# Minibinder design against a Parabacteroides HU domain-containing protein

The target was an HU domain-containing protein from Parabacteroides, or possibly one domain of it.

Target sequence: MIKYKKIQRQSQNTEVRSSRKKAVSTKEISLEIENEIGIPVIRCMSVLDAFVESLYKHLGNGEPVTLEGLGTFSTKLMIEEGKVVAKKVKLVSSKQMRERLKQFQLEEDTED

Starting binder sequence: QPAWATSRLDRRKLRLFRMLSGDEGGFDAETQRRVERAMRRAPSMLAFEDALYEIWQEWLRAQ

Structure prediction before any mutation:
Amino acid sequence: MIKYKKIQRQSQNTEVRSSRKKAVSTKEISLEIENEIGIPVIRCMSVLDAFVESLYKHLGNGEPVTLEGLGTFSTKLMIEEGKVVAKKVKLVSSKQMRERLKQFQLEEDTED
Amino acid sequence: QPAWATSRLDRRKLRLFRMLSGDEGGFDAETQRRVERAMRRAPSMLAFEDALYEIWQEWLRAQ
């Protein structure tokens, strides 16, 4: 009997916001890894650089790269009049990533 | 010594140094020369990483 017929859909009022926080650097991530598992920060930075180079290699060859728990990187081609005018990198988040993010509260630059 | 070194190993060494240097706001000329010497001498990334770590730690202690 009591129904939600009069309730406005949330999608009509959906707001999309981006974080305004400063990005975390490669060195900062490397320090966190050293603190968690003991691999020296300089080695972590070197491994992360090698990972980025591997991404360049595969994405440049049109090969998507999947990391379990994170998502899939791929190249998106923009074509005009039969010519590629731009290449973009796209990340599609995994289900695990999306589920884990539900557990965190994102702080905005506005009042907290 | 050549900043434009073309080997894959040389380019990796340079990228690693640039990442560290950028986070520290740059290094003095003496530290720069020590790193450049380590780049020329190190036969591998592991050797360079060890040398860079030592140079970086000494620089930190002098701050």

All structures here were modelled, and every effect on binding is a prediction drawn from them rather than a measurement.

Trial 1. L16F, D23S and L52M were made in the starting design, which served as the first template (the best design so far). Binder Leu16 had rested against target Met45 and Ser46, Asp23 against Lys27, and Leu52 had just grazed Ile42. The prediction was a large regression, and the changes were dropped. The model could not place the variant reliably. Phenylalanine may have been too bulky at position 16, but its effect could not be separated from the other two.

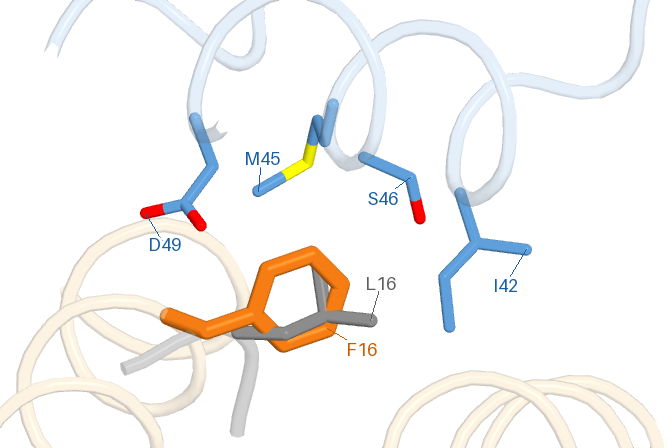
L16F with target Ile42, Met45, Ser46 and Asp49, showing the old side chain in gray, the new one in orange and target residues in blue. Here and below, any dashes link polar atoms that lie close in one sampled model; the text follows the consensus of the predictions, so the two can differ.

Trial 2. R15E reversed the charge of a helix 1 arginine that had formed salt bridges with target Asp49 and Glu53. Following this change, the binder was predicted to bind more weakly, and the template stayed. Glu15 still touched Asp49, putting two negative charges close together. Binder Arg11 and Arg12 picked up bridges to Glu53 and Asp49 respectively, but these apparently did not offset the repulsion.

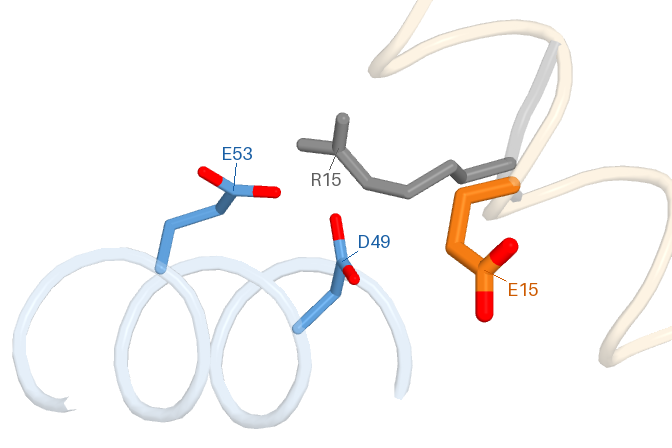
R15E with target Asp49 and Glu53.

Trial 3. R12L replaced a helix 1 arginine that had hydrogen-bonded to target Ser46. With it, predicted binding came out far weaker than for the template, and the change was discarded. No dependable bound arrangement emerged. A leucine side chain offers neither a hydrogen bond nor a positive charge, and either may have mattered near Ser46 and the target's acidic residues.

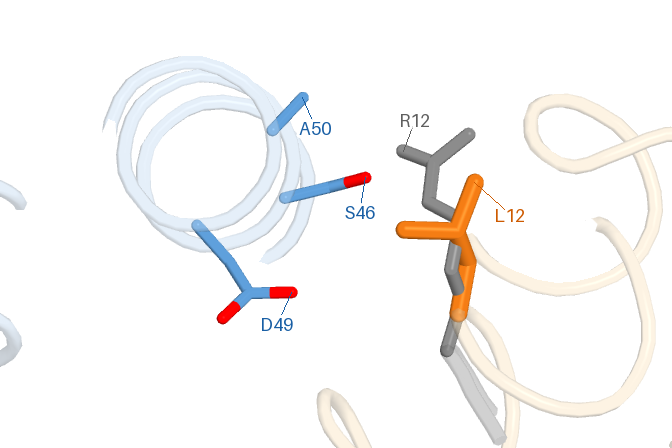
R12L with target Ser46, Asp49 and Ala50.

Trial 4. L16V shortened the helix 1 residue that had lain against target Met45 and Ser46. This was a predicted improvement, and the variant became the template. Val16 touched only Ser46. Elsewhere, binder Arg12 gained a salt bridge to target Asp49 and Leu20 a backbone hydrogen bond to Lys27, while Trp56 lost contact with Lys27 and Ile42. A smaller side chain that was still nonpolar may have let helix 1 settle more favorably on the target.

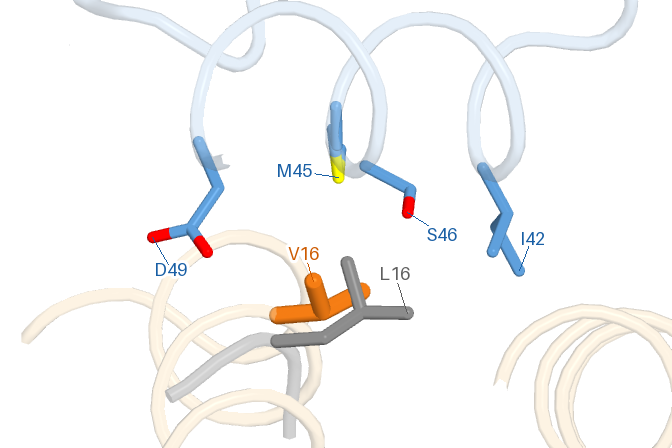
L16V with target Ile42, Met45, Ser46 and Asp49.

Trial 5. R12K, E49I and Y53F were made together. Binder Arg12 had paired with target Asp49 and touched Ala50 and Glu53. On helix 3, Glu49 had a salt bridge to target Arg43 and a hydrogen bond to Ser46, and both it and Tyr53 lay against Ile42. Following these changes, the binder was expected to bind far more weakly, and none was kept. Its placement was uncertain. Losing the Glu49 carboxylate was a plausible cause, although the two conservative changes could have contributed.

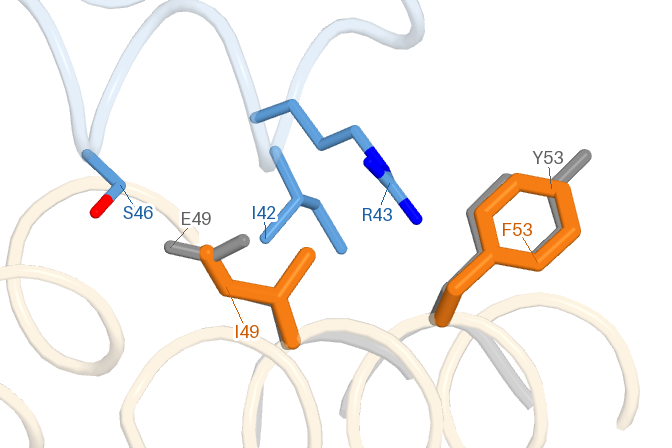
E49I and Y53F with target Ile42, Arg43 and Ser46.

Trial 6. M19L, E24D and R40A were combined. Met19, on helix 1, had contacted target Thr26, Met45 and Asp49, whereas binder Glu24 in a loop and Arg40 on helix 2 had no lasting contact. With these changes, computed binding came out about equal to that of the template, which was retained. Leu19 kept Thr26 and Met45 but not Asp49, and the other two positions stayed out of the interface. The contact between position 19 and Asp49 therefore seemed dispensable.

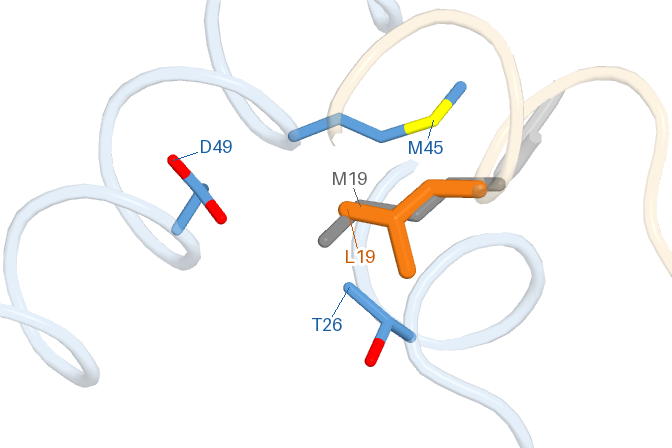
M19L with target Thr26, Met45 and Asp49.

Trial 7. R12E, L46F and E49R reversed two charges and enlarged a helix 3 leucine. Binder Arg12 had bridged to target Asp49, Leu46 had leaned on target Arg43, and Glu49 had bonded to Arg43 and Ser46. The modelled result was a large regression, and the template stood. The variant had no trustworthy position on the target. Each reversal would have put like charges where a salt bridge had been, a likely penalty, though no single change could be blamed.

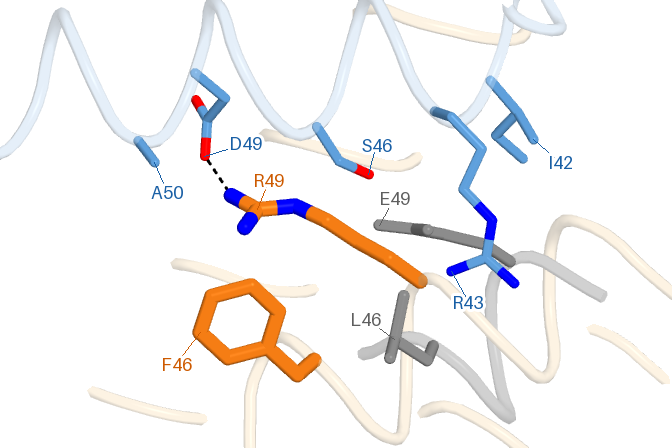
E49R and L46F with target Ile42, Arg43, Ser46, Asp49 and Ala50.

Trial 8. L20V, E49V and W56I put beta-branched residues into helices 1 and 3. Binder Leu20 had touched target Met45 and made a backbone hydrogen bond to Lys27, Glu49 had engaged Ile42, Arg43 and Ser46, and Trp56 had rested on Val41. Following the changes, the binder was predicted to bind much more weakly, and they were dropped. The complex could not be modelled with confidence. The lost polar bonds of Glu49, reduced nonpolar packing or less stable helices could each have played a part.

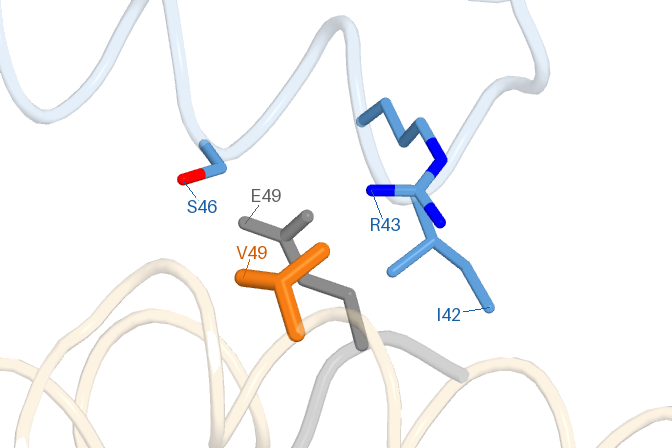
E49V with target Ile42, Arg43 and Ser46.

Trial 9. M19I, W56Y and Q57L were introduced together. Binder Met19 had touched target Thr26, Met45 and Asp49, Trp56 had touched Val41, and Gln57 on helix 3 had no regular partner. With these changes, predicted binding came out stronger, and all three passed into the new template. Ile19 lay against Thr26, Lys27 and Met45, Tyr56 kept Val41, and Leu57 stayed out of the interface. Binder Tyr53 gained a hydrogen bond to target Glu34 and contacts with Pro40 and Val41, while Arg12 lost its bridge to Asp49. The fuller engagement of Tyr53 may explain the gain, which could not be assigned to any one change.

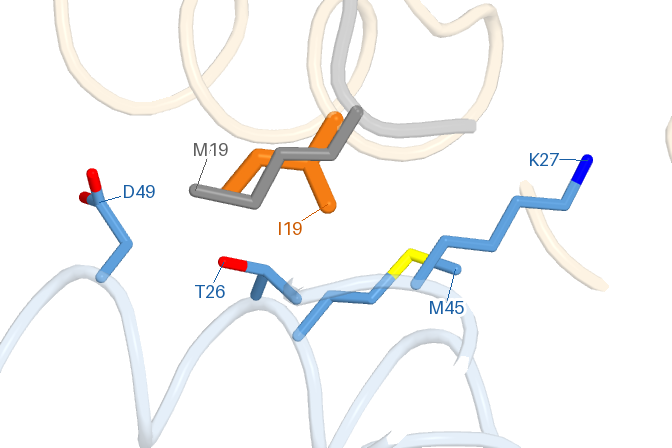
M19I with target Thr26, Lys27, Met45 and Asp49.

Trial 10. L20H replaced the helix 1 leucine that sat against target Ile42 and Met45 and made a backbone hydrogen bond to Lys27. The computed outcome was a large regression, so Leu20 stayed. No reliable binding mode was found. Histidine could in principle make the same backbone bond, so the likelier problem was its polar ring meeting two nonpolar side chains.

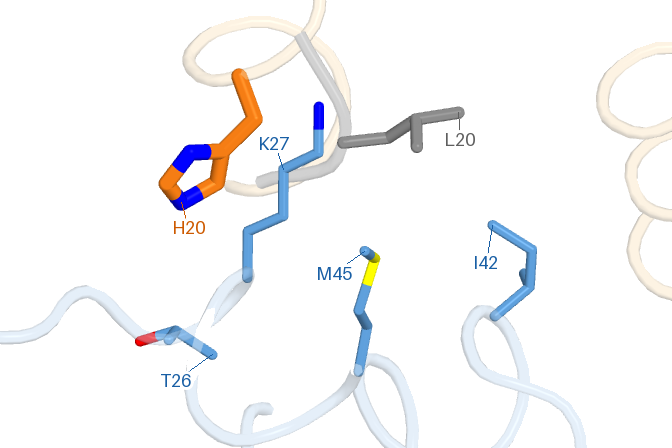
L20H, laid onto the earlier design's pose, with target Thr26, Lys27, Ile42 and Met45.

Trial 11. M45N changed the binder's own Met45, on helix 3, which had only brushed target Ser46. Following this change, the binder was expected to bind far more weakly, and the template was unchanged. The variant's placement was uncertain, and so slight a contact did not explain the loss. The methionine may instead have supported the binder's fold.

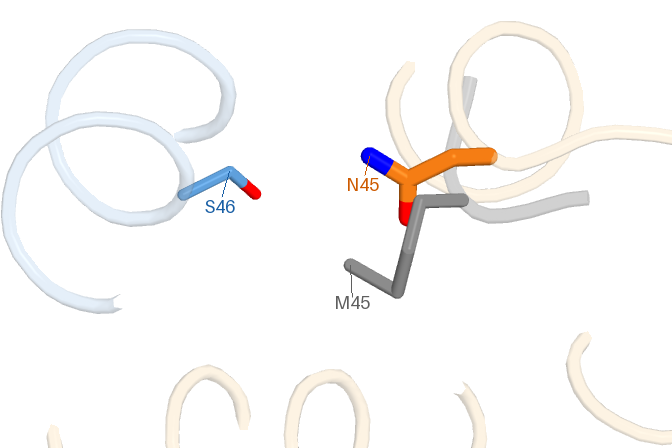
Binder M45N with target Ser46.

Trial 12. E49A, D50P and Y53K all fell on helix 3. Binder Glu49 and Asp50 had both formed salt bridges with target Arg43, while Tyr53 had hydrogen-bonded to Glu34 and covered Pro40, Val41 and Ile42. With these changes, modelled binding came out far weaker than for the template, and they were discarded. No convincing complex resulted. Both acidic partners of Arg43 and the aromatic ring were gone, and proline could have disrupted the helix, so several causes were plausible.

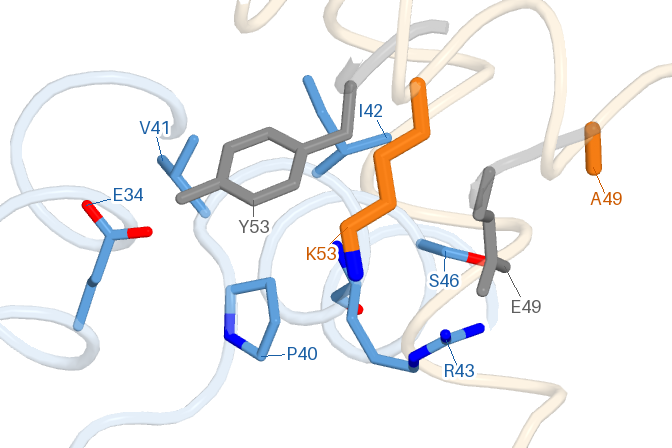
Y53K and E49A, laid onto the earlier design's pose, with target Glu34, Pro40, Val41, Ile42, Arg43 and Ser46.

Trial 13. V16N put a polar residue of similar size in place of the valine that touched target Ser46. This was a large predicted regression, and Val16 was kept. The model could not settle on a bound position. Taken with trial 4, this suggested that position 16 needed nonpolar character as well as compactness, although asparagine's poor fit in helices may also have mattered.

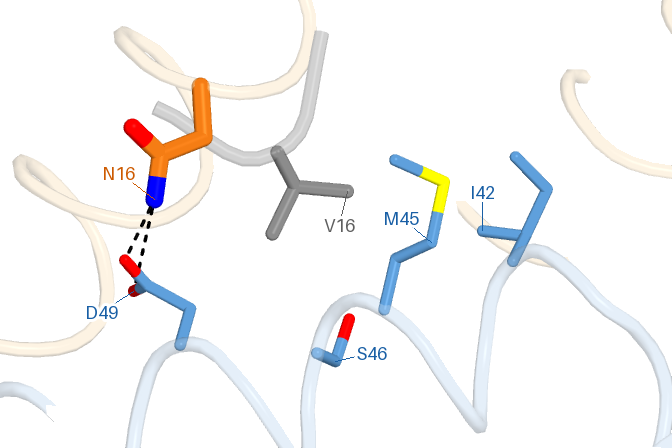
V16N with target Ile42, Met45, Ser46 and Asp49.

Trial 14. L52W enlarged a helix 3 leucine that by now rested on target Ile42. Following this change, the binder was predicted to bind much more weakly, and the template remained. The new contacts could not be read with confidence. The large indole ring probably crowded Ile42 or the binder's own neighboring side chains.

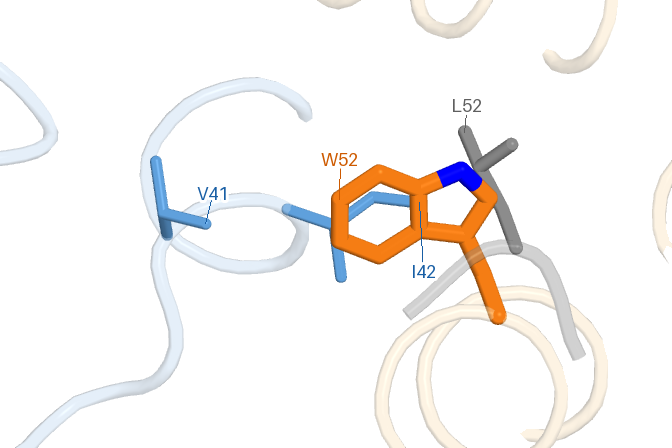
L52W with target Val41 and Ile42.

Trial 15. L52I exchanged the same leucine, against target Ile42, for its isomer. With it, computed binding came out weaker than for the template, and Leu52 was retained. Ile52 still touched Ile42, and binder Val16 gained contact with target Met45, but Leu46 lost contact with target Arg43. Branching nearer the backbone may have shifted helix 3, suggesting that shape mattered here as well as size.

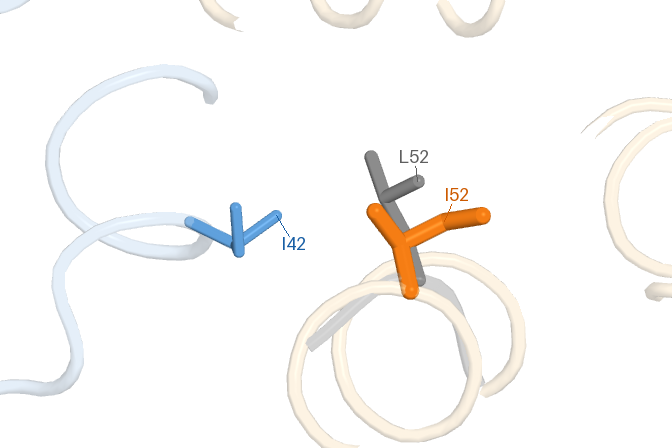
L52I with target Ile42.

Trial 16. V16L, I19L and E58R were made together. Binder Val16 had touched target Ser46, Ile19 had touched Thr26, Lys27 and Met45, and Glu58 on helix 3 had no consistent contact. The prediction was a regression, and the changes were not carried forward. Leu16 reached target Met45 and Ser46, Leu19 touched only Asp49, and Arg58 stayed out of the interface. Target Lys27 lost its backbone hydrogen bond with binder Leu20 and met Asp23, Glu24 and Tyr56 instead. Restoring Leu16 may have undone the gain of trial 4, though it was not isolated here.

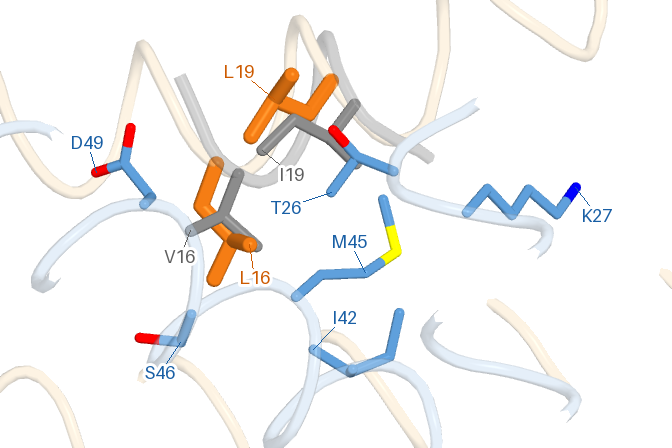
I19L and V16L with target Thr26, Lys27, Ile42, Met45, Ser46 and Asp49.

Trial 17. E49R, this time alone, reversed the charge of the glutamate that bridged to target Arg43, hydrogen-bonded to Ser46 and touched Ile42. Following it, the binder was expected to bind far more weakly, and Glu49 stayed. No reliable placement was obtained. Repulsion from Arg43 was likely, but the loss of the carboxylate was what all variants at this position shared.

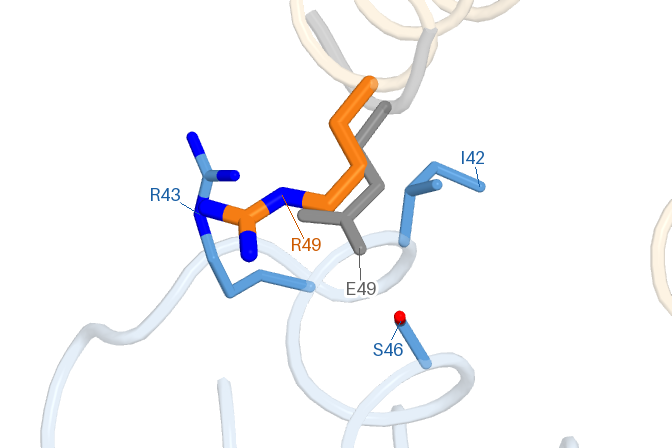
E49R, laid onto the earlier design's pose, with target Ile42, Arg43 and Ser46.

Trial 18. M45T put threonine in place of binder Met45, which had made only glancing contact with target Ser46. With it, predicted binding came out far weaker than for the template, and the change was dropped. The bound position was again uncertain, and the contacts offered no explanation. Threonine and asparagine are both shorter, more polar and less helix-favoring than methionine, which would fit a structural role.

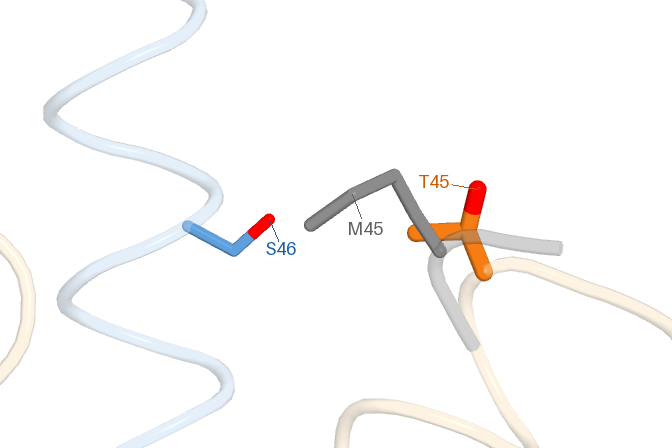
Binder M45T, laid onto the earlier design's pose, with target Ser46.

The best design overall came from trial 9 and carried L16V, M19I, W56Y and Q57L. It was predicted to bind far better than the starting design, with a confidently modelled interface.

Final binder sequence: QPAWATSRLDRRKLRVFRILSGDEGGFDAETQRRVERAMRRAPSMLAFEDALYEIYLEWLRAQ

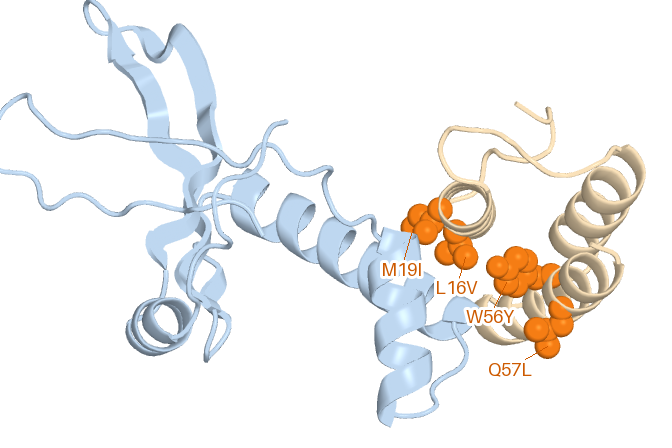
The whole final complex, with the target in pale blue, the binder in pale orange and the side chains that differ from the start as orange spheres.

The predictions favored a binder whose helices 1 and 3 covered the nonpolar patch at target Val41, Ile42 and Met45 and matched the charges beside it. On helix 1, that meant positive Arg15 facing target Asp49 and Glu53, a compact nonpolar residue such as valine at position 16, and aliphatic Ile19 and Leu20 against target Met45. On helix 3, it meant acidic Glu49 and Asp50, along with Leu46, around target Arg43, leucine at position 52 against Ile42, and aromatic Tyr53 and Tyr56 on Val41, with Tyr53 also bonding to Glu34. Support for positions 19, 46, 50, 53 and 56 came only from modelled contacts and combined changes.

The predictions disfavored reversed charges at binder positions 15 and 49, polar residues at 16 and 20, and extra bulk or beta-branching at 52. They also favored keeping binder Arg12 and Met45, even though neither was among the main contacts of the final interface.